Side-chain swaps in a minibinder for an Imm50 family immunity protein

The starting design is a 93-residue minibinder that lies against an Imm50 family immunity protein from Actinokineospora. The target sequence used may be one domain of that protein. Every structure and outcome described here is computed, and none is measured.

Starting binder: MKRSIEVEGLSYGGLSIKYILKDRKLTISIPRELARMSDEELRRLIREYKEAYYRRRGFSEEEIQRKISKNVDFIKRALAGDYGANLDIYDSR

Target: MTADLTEAISGLDLINLHWDDRGAELSVSFEGPLKRPFSPDEPDHDHVRLRLSFTGVSEFRVRGWSHIPIDSATVTQTADGVEATFTGPATSAEVTARSVELLAVSTFRLAAP

Computed backbone of the complex, before any changes:
């Protein structure tokens, strides 16, 4: 799962970050052009959206956030927890948590320019 | 005191907000330039930076206005202390 998530997130935009203090939960959403390993929900869908939920978050840091695709993503799970890093030209995000779950994957058609 | 915080952007025209949780303390660092802006100035800045992106994603005009307002609201609530976070105002160049 972690190797798949790392590869899947690279090249996508970070689009939403939701923090909930009650459960120490950070949800992070990404979207971009549809690519492996994802399959379209409908034949004409050309984009994918992912949502990750980190729970038991002890630390996160987001320094800047632009709509330029993520260059590098890592999600590492160990016996001690989860560490994740998402970086791009003007985006830097780091998360330390107890666990991570892929909550949702959906596809859509991007409106023509 | 808001218990959940949704953010959809932290950079506008080279001005970046930092958003950090560490040692159970939430810190939001805002460039002084943004902190000085009126709601209208913030909306113009955010629209200038993000409107084309939102249109390319297929959002309606109403949805775009709501997203711009959400970006403004995050900044204004952080400045007002509504999130219970440490507020840091810093000079960017």
């Amino acid at each position: 799962m972690t190797a798949d998530l790392t590869e899947a997130i690279s090249g996508l935009d970070l689009i939403n970050l939701h923090w909930d203090d009650r459960g120490a939960e950070l949800s992070v959403s990404f979207e971009g052009p549809l690519k492996r390993p994802f399959s379209p929900d409908e034949p004409d869908h050309d984009h994918v959206r992912l949502r990750l939920s980190f729970t038991g978050v002890s630390e996160f840091r987001v320094r800047g956030w632009s709509h330029i695709p993520i260059d590098s993503a890592t999600v590492t799970q160990t016996a001690d927890g989860v560490e994740a890093t998402f970086t791009g030209p003007a985006t830097s995000a780091e998360v330390t948590a107890r666990s991570v779950e892929l909550l949702a994957v959906s596809t859509f058609r991007l409106a023509a320019p | 005191m808001k218990r959940s915080i949704e953010v959809e952007g932290l950079s506008y025209g080279g001005l970046s907000i930092k958003y950090i949780l560490k040692d159970r303390k939430l810190t939001i660092s805002i460039p002084r330039e943004l902190a000085r802006m009126s709601d209208e100035e913030l909306r113009r800045l955010i629209r200038e930076y993000k409107e084309a992106y939102y249109r390319r994603r297929g959002f309606s005009e109403e949805e775009i206005q709501r997203k711009i307002s959400k970006n403004v609201d995050f900044i204004k609530r952080a400045l007002a202390g509504d999130y219970g976070a440490n507020l840091d105002i810093y000079d960017s160049r």

The binder pairs with the target along two stretches of backbone. Its first strand, through Ile5 and Val7, hydrogen-bonds to target Trp19 and Leu17. Its second, through Tyr19 and Leu21, bonds to target Val62 and Phe60. The loop between them rests on target Trp65, while the binder's second helix reaches target His67 and Glu31. Each step makes one or more swaps in the parent sequence, meaning the best design so far, and is judged against it.

1. What does L21Y do in the binder's second strand? It gives a better predicted binder and becomes the parent sequence. Leu21 packs on target Trp19 and Phe60 and forms a backbone hydrogen bond with Phe60. Tyr21 keeps all of this and also reaches target Val57 and Ser58. The larger ring probably covers more of this aromatic patch without disturbing the strand pairing.

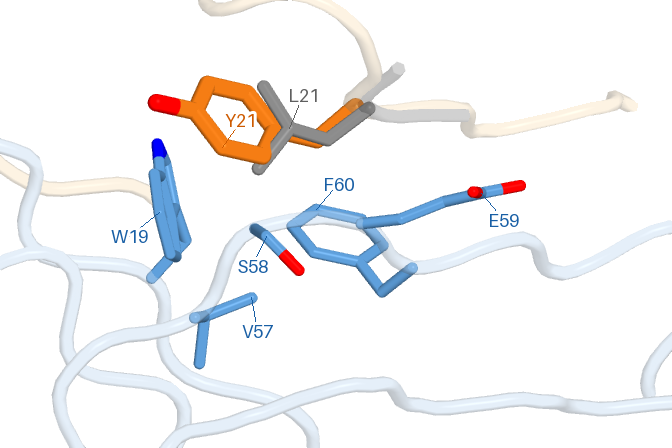
L21Y beside target Trp19, Val57, Ser58, Glu59 and Phe60, with the old side chain gray, the new one orange and the target's residues blue. The close-ups each come from a single predicted structure, whose polar contacts are dashed; the description keeps to bonds found in a majority of the models.

2. How does G9P fare in the loop after the first strand? The variant is a much poorer predicted binder. Gly9 only grazes target Trp65 and His67, while Pro9 makes no lasting contact and the binder sits differently. With so little contact to lose, the likely cause is the backbone, since glycine allows bends that proline's ring forbids.

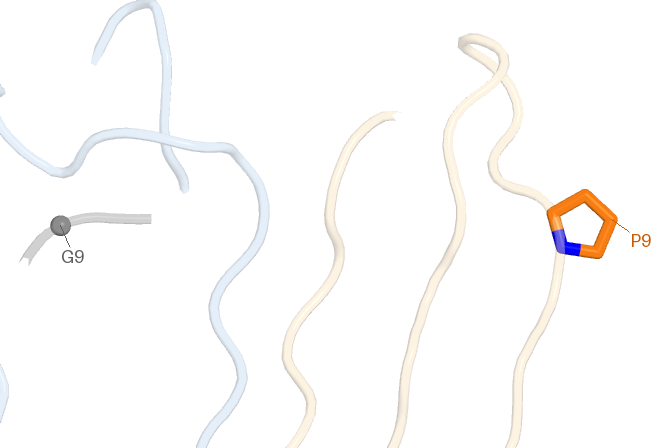
G9P, with the old binder laid onto the new pose and no target residue near enough to draw.

3. What comes of A85F, in a loop near the binder's C-terminus? The result is a poorer predicted binder. Neither Ala85 nor Phe85 holds a contact with the target. Elsewhere, binder Leu10 loses its packing on target Val62 and its backbone bond to Trp65, while binder Tyr19 gains packing on Val62. Any effect seems indirect, and the contacts do not clearly explain it.

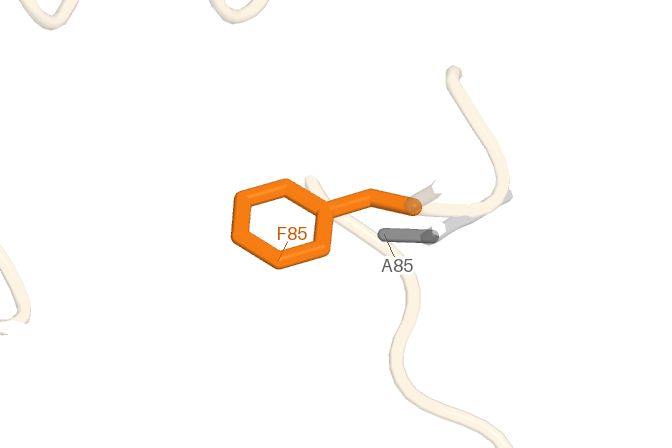
A85F, with no target residue near enough to draw.

4. What happens with I20D in the second strand? This is a much poorer predicted binder. Ile20 packs on target Arg61, but Asp20 only brushes target Ser58. The pose shifts, binder Tyr19 loses its backbone bond to target Val62, and binder Tyr21 leaves target Trp19. A negative charge might seem to suit an arginine neighbor, but aspartate is short and a poor strand former, which may outweigh that attraction.

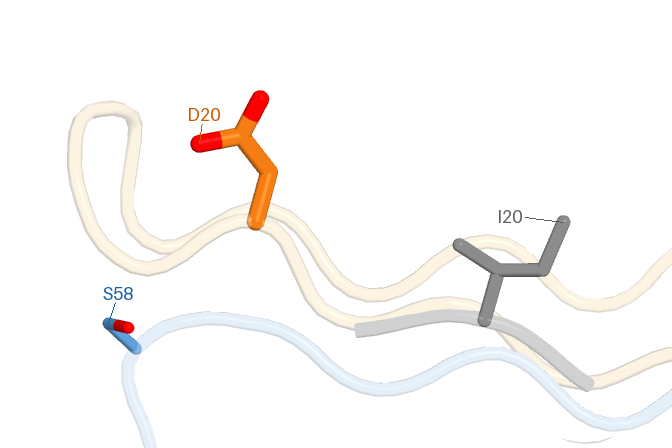
I20D near target Ser58, with the old binder laid onto the new pose.

5. How does the pair S11Y/K18E perform? It makes a much poorer predicted binder, for which no reliable placement emerges. In the parent sequence, loop residue Ser11 packs on target Trp65 and hydrogen-bonds to its backbone, and strand residue Lys18 lightly touches target Val62 and Arg63. There are no trustworthy new contacts to compare, and this step cannot assign the loss to either swap.

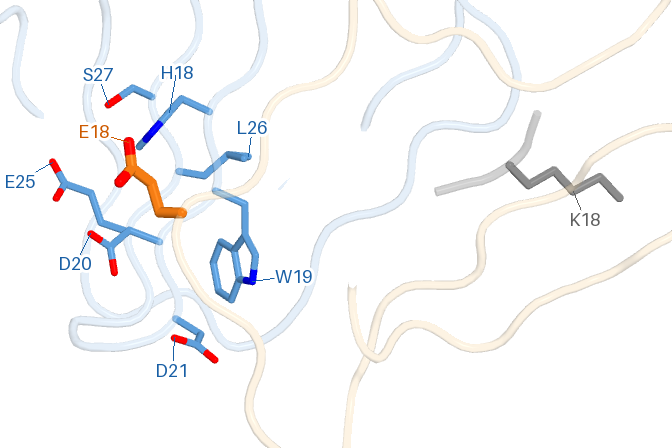
K18E, with the variant laid onto the earlier design's pose, near target His18, Trp19, Asp20, Asp21, Glu25, Leu26 and Ser27.

6. What is the effect of S16P, in the loop before the second strand? The variant is about as good a predicted binder as the parent sequence, which stays in place. Ser16 skims target Arg63 and Gly64, and Pro16 skims only Gly64. Binder Leu10 loses packing, while binder Val7 gains some on target Leu17. This peripheral position appears to tolerate a rigid residue.

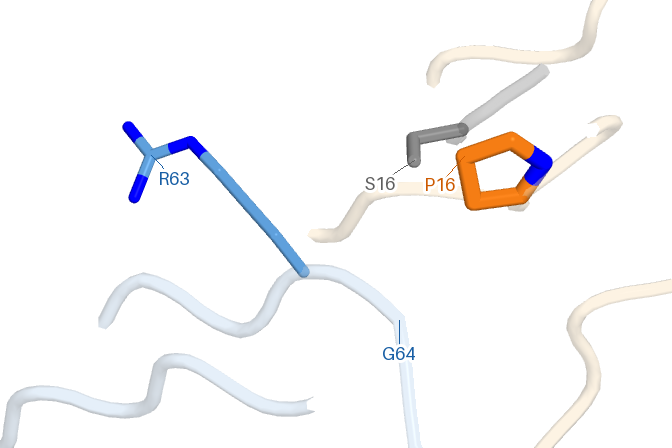
S16P beside target Arg63 and Gly64.

7. What does K22P do at the end of the second strand? It yields a much poorer predicted binder that finds no dependable pose. Lys22 packs on target Glu59, although it also lies near the like charge of target Arg61. Proline removes that charge, but it lacks a backbone NH and restricts the chain. It may distort the strand right beside binder Tyr21.

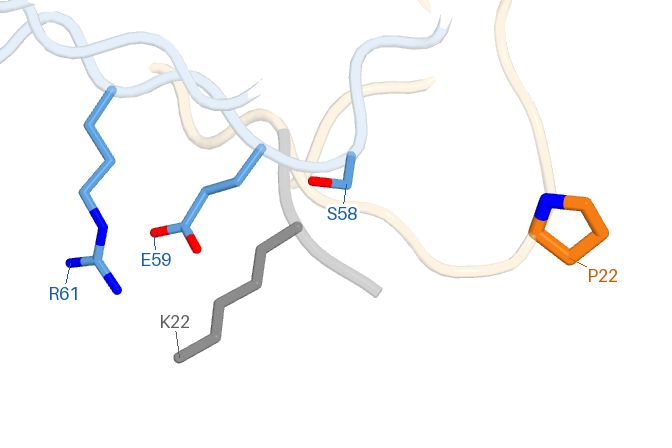
K22P, with the variant laid onto the earlier design's pose, near target Ser58, Glu59 and Arg61.

8. How does Y21V compare with the parent sequence? Valine here makes a much poorer predicted binder. Val21 retains the backbone bond to target Phe60 and still packs on target Trp19 and Phe60, but it cannot reach Val57 or Ser58. Binder Leu26 also loses its packing on target Phe60. Valine suits strands well, so the shortfall is probably one of size.

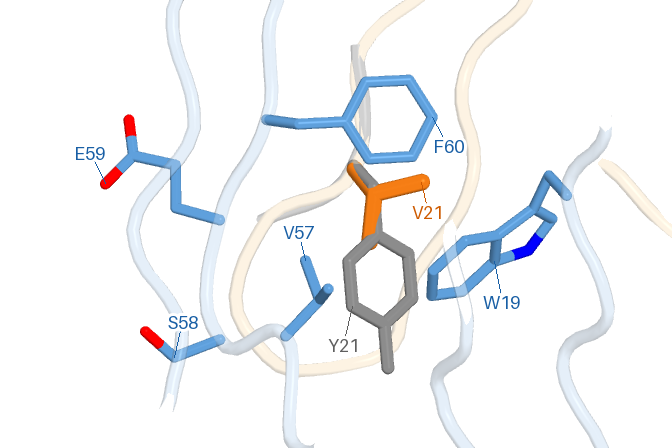
Y21V beside target Trp19, Val57, Ser58, Glu59 and Phe60.

9. What follows from E8I, just past the first strand? The design is a much poorer predicted binder. Glu8 packs on and hydrogen-bonds to target Asn16. Ile8 instead packs on target Arg63 and makes backbone bonds to Val62 and Gly64, because the binder now occupies a different pose. These contacts replace the original arrangement, which a polar residue at position 8 may help to specify.

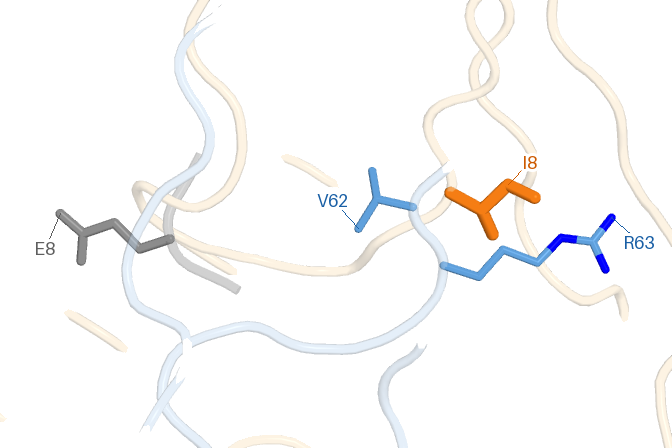
E8I near target Val62 and Arg63, with the old binder laid onto the new pose.

10. How does the pair S11Y/I20E perform? It is a better predicted binder, and both swaps join Tyr21 in the parent sequence. Tyr11 gives up serine's hydrogen bonds to target Trp65 but packs on target Gly64, Trp65 and Ala90. Glu20 keeps isoleucine's packing on target Arg61 and adds a salt bridge, plausibly because it reaches farther than the aspartate of step 4. Neither swap is tested alone, so the credit is shared. Since Tyr11 is accommodated here, suspicion for step 5 falls on K18E or on that particular combination.

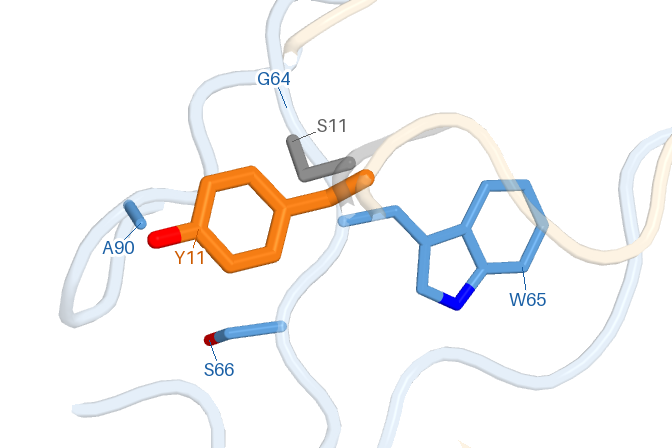
S11Y beside target Gly64, Trp65, Ser66 and Ala90.

11. What does G9P do in this new parent sequence? Once again it gives a much poorer predicted binder. The faint contact between Gly9 and target Trp65 disappears, and the binder adopts another pose. The same result in both backgrounds supports the inference that this loop needs a backbone shape that proline cannot supply.

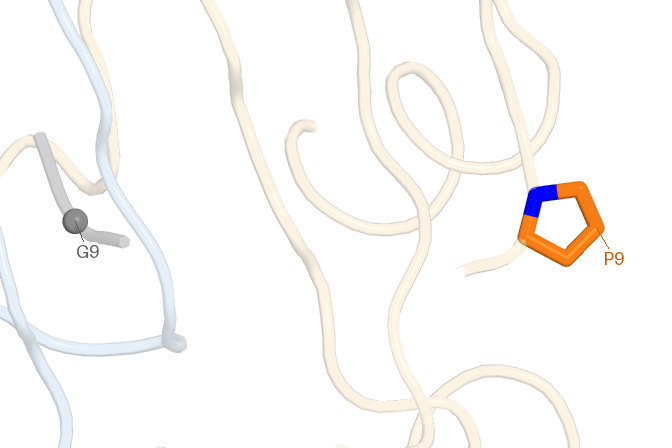
G9P, with the old binder laid onto the new pose and no target residue within drawing range.

12. What happens with S4Y in the first strand? The variant is a poorer predicted binder. Ser4 lightly touches target His18, Trp19 and Asp20, whereas Tyr4 packs on His18. Meanwhile binder Glu6 loses its packing on target Asn16, and binder Glu8 loses its hydrogen bond to the same residue. The ring gains a local contact, perhaps at the price of unsettling the strand.

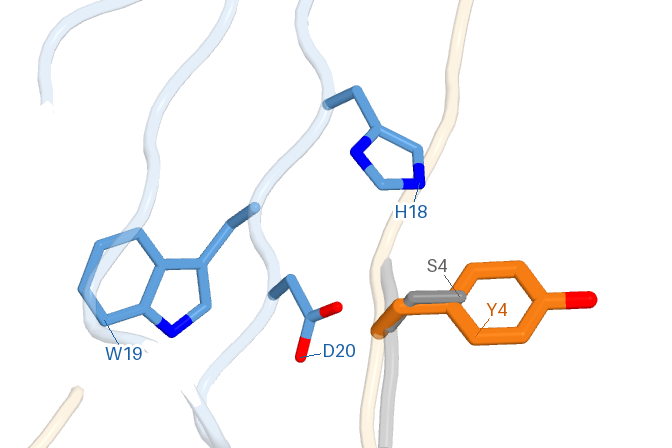
S4Y beside target His18, Trp19 and Asp20.

13. What comes of L10P/A85F? Together they make a poorer predicted binder. Loop residue Leu10 packs on target Val62 and Trp65, but Pro10 reaches only Trp65, and Phe85 again has no steady contact. Binder Tyr19 trades target Phe60 for Val62 and Trp65. A85F is already unfavorable alone in an earlier parent sequence, so the loss cannot be pinned on proline.

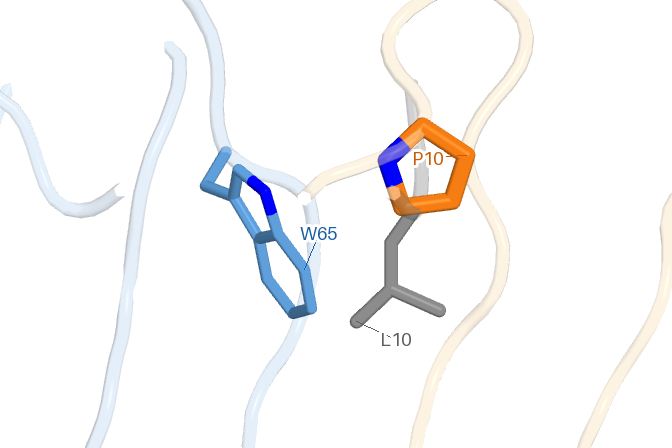
L10P beside target Trp65, with the old binder laid onto the new pose.

14. What is the effect of D23N, in the loop after the second strand? The design is neither a better nor a poorer predicted binder, and the swap is not kept. Asp23 and Asn23 both just graze target Ser58. They are nearly the same shape, so the result suggests that charge matters little at this edge of the interface.

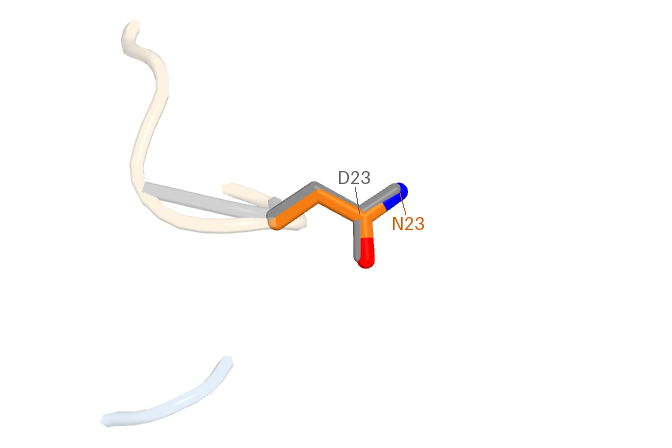
D23N, with no target residue close enough to draw.

15. How does E6S/L10P fare? This pair is a poorer predicted binder. In the first strand, Glu6 packs on and hydrogen-bonds to target Asn16, while the shorter Ser6 packs on target His18 instead. Pro10 again keeps target Trp65 and loses Val62. Both designs containing Pro10 fall behind, which hints that leucine fits better, but each carries a second swap that could be responsible.

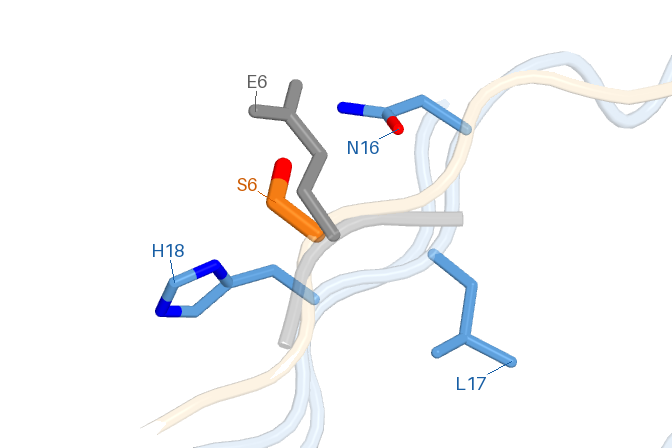
E6S beside target Asn16, Leu17 and His18.

16. What does L10F/E20D do? It produces a much poorer predicted binder, with a shifted pose. Phe10 makes a backbone bond to target Trp65 but lacks leucine's packing on Val62 and Trp65. Asp20 loses both the packing and the salt bridge with target Arg61 and only brushes Ser58. The resemblance to step 4 makes aspartate a likely cause, though phenylalanine may contribute.

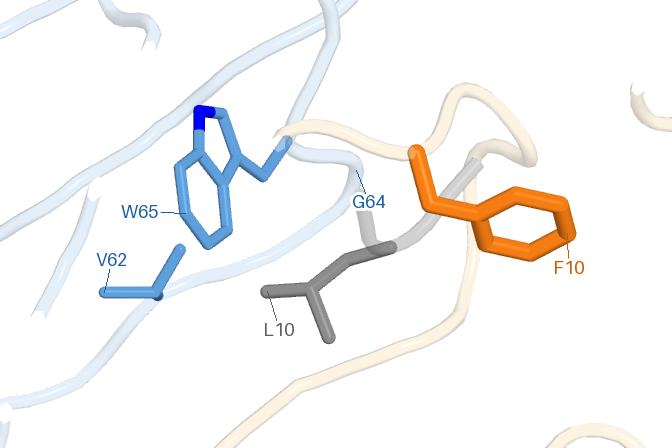
L10F beside target Val62, Gly64 and Trp65.

17. What happens with Y19F in the second strand? The variant is an essentially equal predicted binder, so Tyr19 stays. Phe19 preserves the backbone bond to target Val62 but no longer packs on target Leu17 and Phe60. The hydroxyl appears dispensable. Binder Glu8 also loses its hydrogen bond to target Asn16, which warns against reading too much into that bond elsewhere.

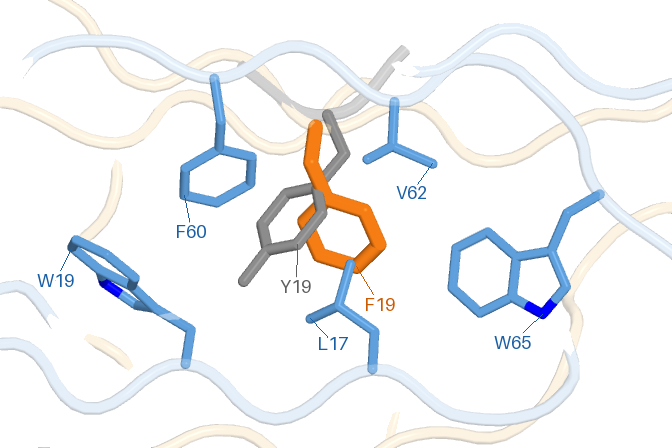
Y19F among target Leu17, Trp19, Phe60, Val62 and Trp65.

18. How does Y21D compare with the parent sequence? It is a much poorer predicted binder. Tyr21 lies across target Trp19, Val57, Ser58 and Phe60. The binder's Asp21 keeps only Ser58, its backbone bond moves there from Phe60, and the pose shifts. A small charged group is probably ill suited to this largely nonpolar patch, consistent with tyrosine outperforming both leucine and valine.

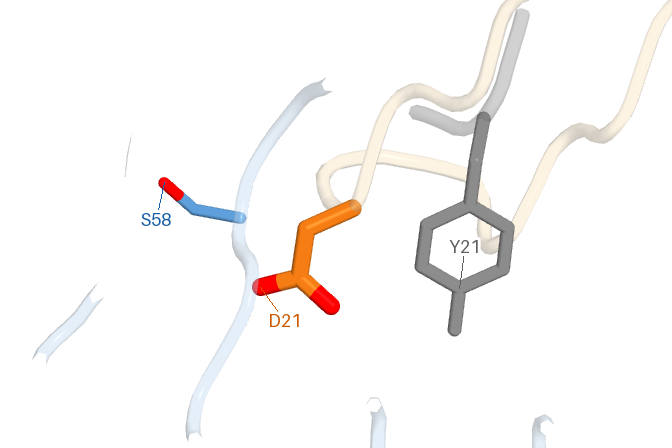
Y21D near target Ser58, with the old binder laid onto the new pose.

The best design overall is the parent sequence from step 10, carrying S11Y/I20E/L21Y. It is a better predicted binder than the starting design, and its interface is modelled with confidence.

Final binder: MKRSIEVEGLYYGGLSIKYEYKDRKLTISIPRELARMSDEELRRLIREYKEAYYRRRGFSEEEIQRKISKNVDFIKRALAGDYGANLDIYDSR

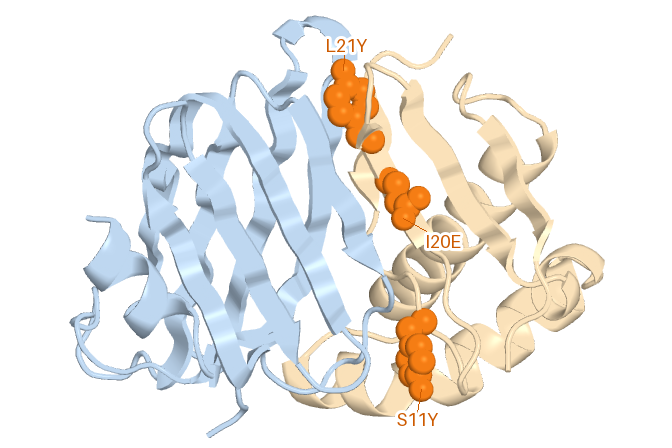
The whole final complex, with the target pale blue, the binder pale orange and the side chains that differ from the start as orange spheres.

For this target, the predictions favor a binder that keeps both strand pairings, with binder positions 5 and 7 against target Trp19 and Leu17, and positions 19 and 21 against target Val62 and Phe60. The clearest side-chain preference is for a large aromatic at binder position 21, spanning target Trp19, Val57, Ser58 and Phe60. Glutamate at 20, bridging to target Arg61, and tyrosine at 11, lying over target Trp65, are favored as a pair. Position 19 accepts tyrosine or phenylalanine. Glutamate at 8 and glycine at 9 are worth retaining, as are, on less direct evidence, glutamate at 6 and leucine at 10.

The predictions disfavor aspartate at binder position 20, valine or aspartate at 21, isoleucine at 8, proline at 9 or 22, and bulky rings at 4 or 85. Glutamate at 18 is suspect, though never tested alone. Peripheral positions 16 and 23 tolerate the swaps tried, with no predicted gain.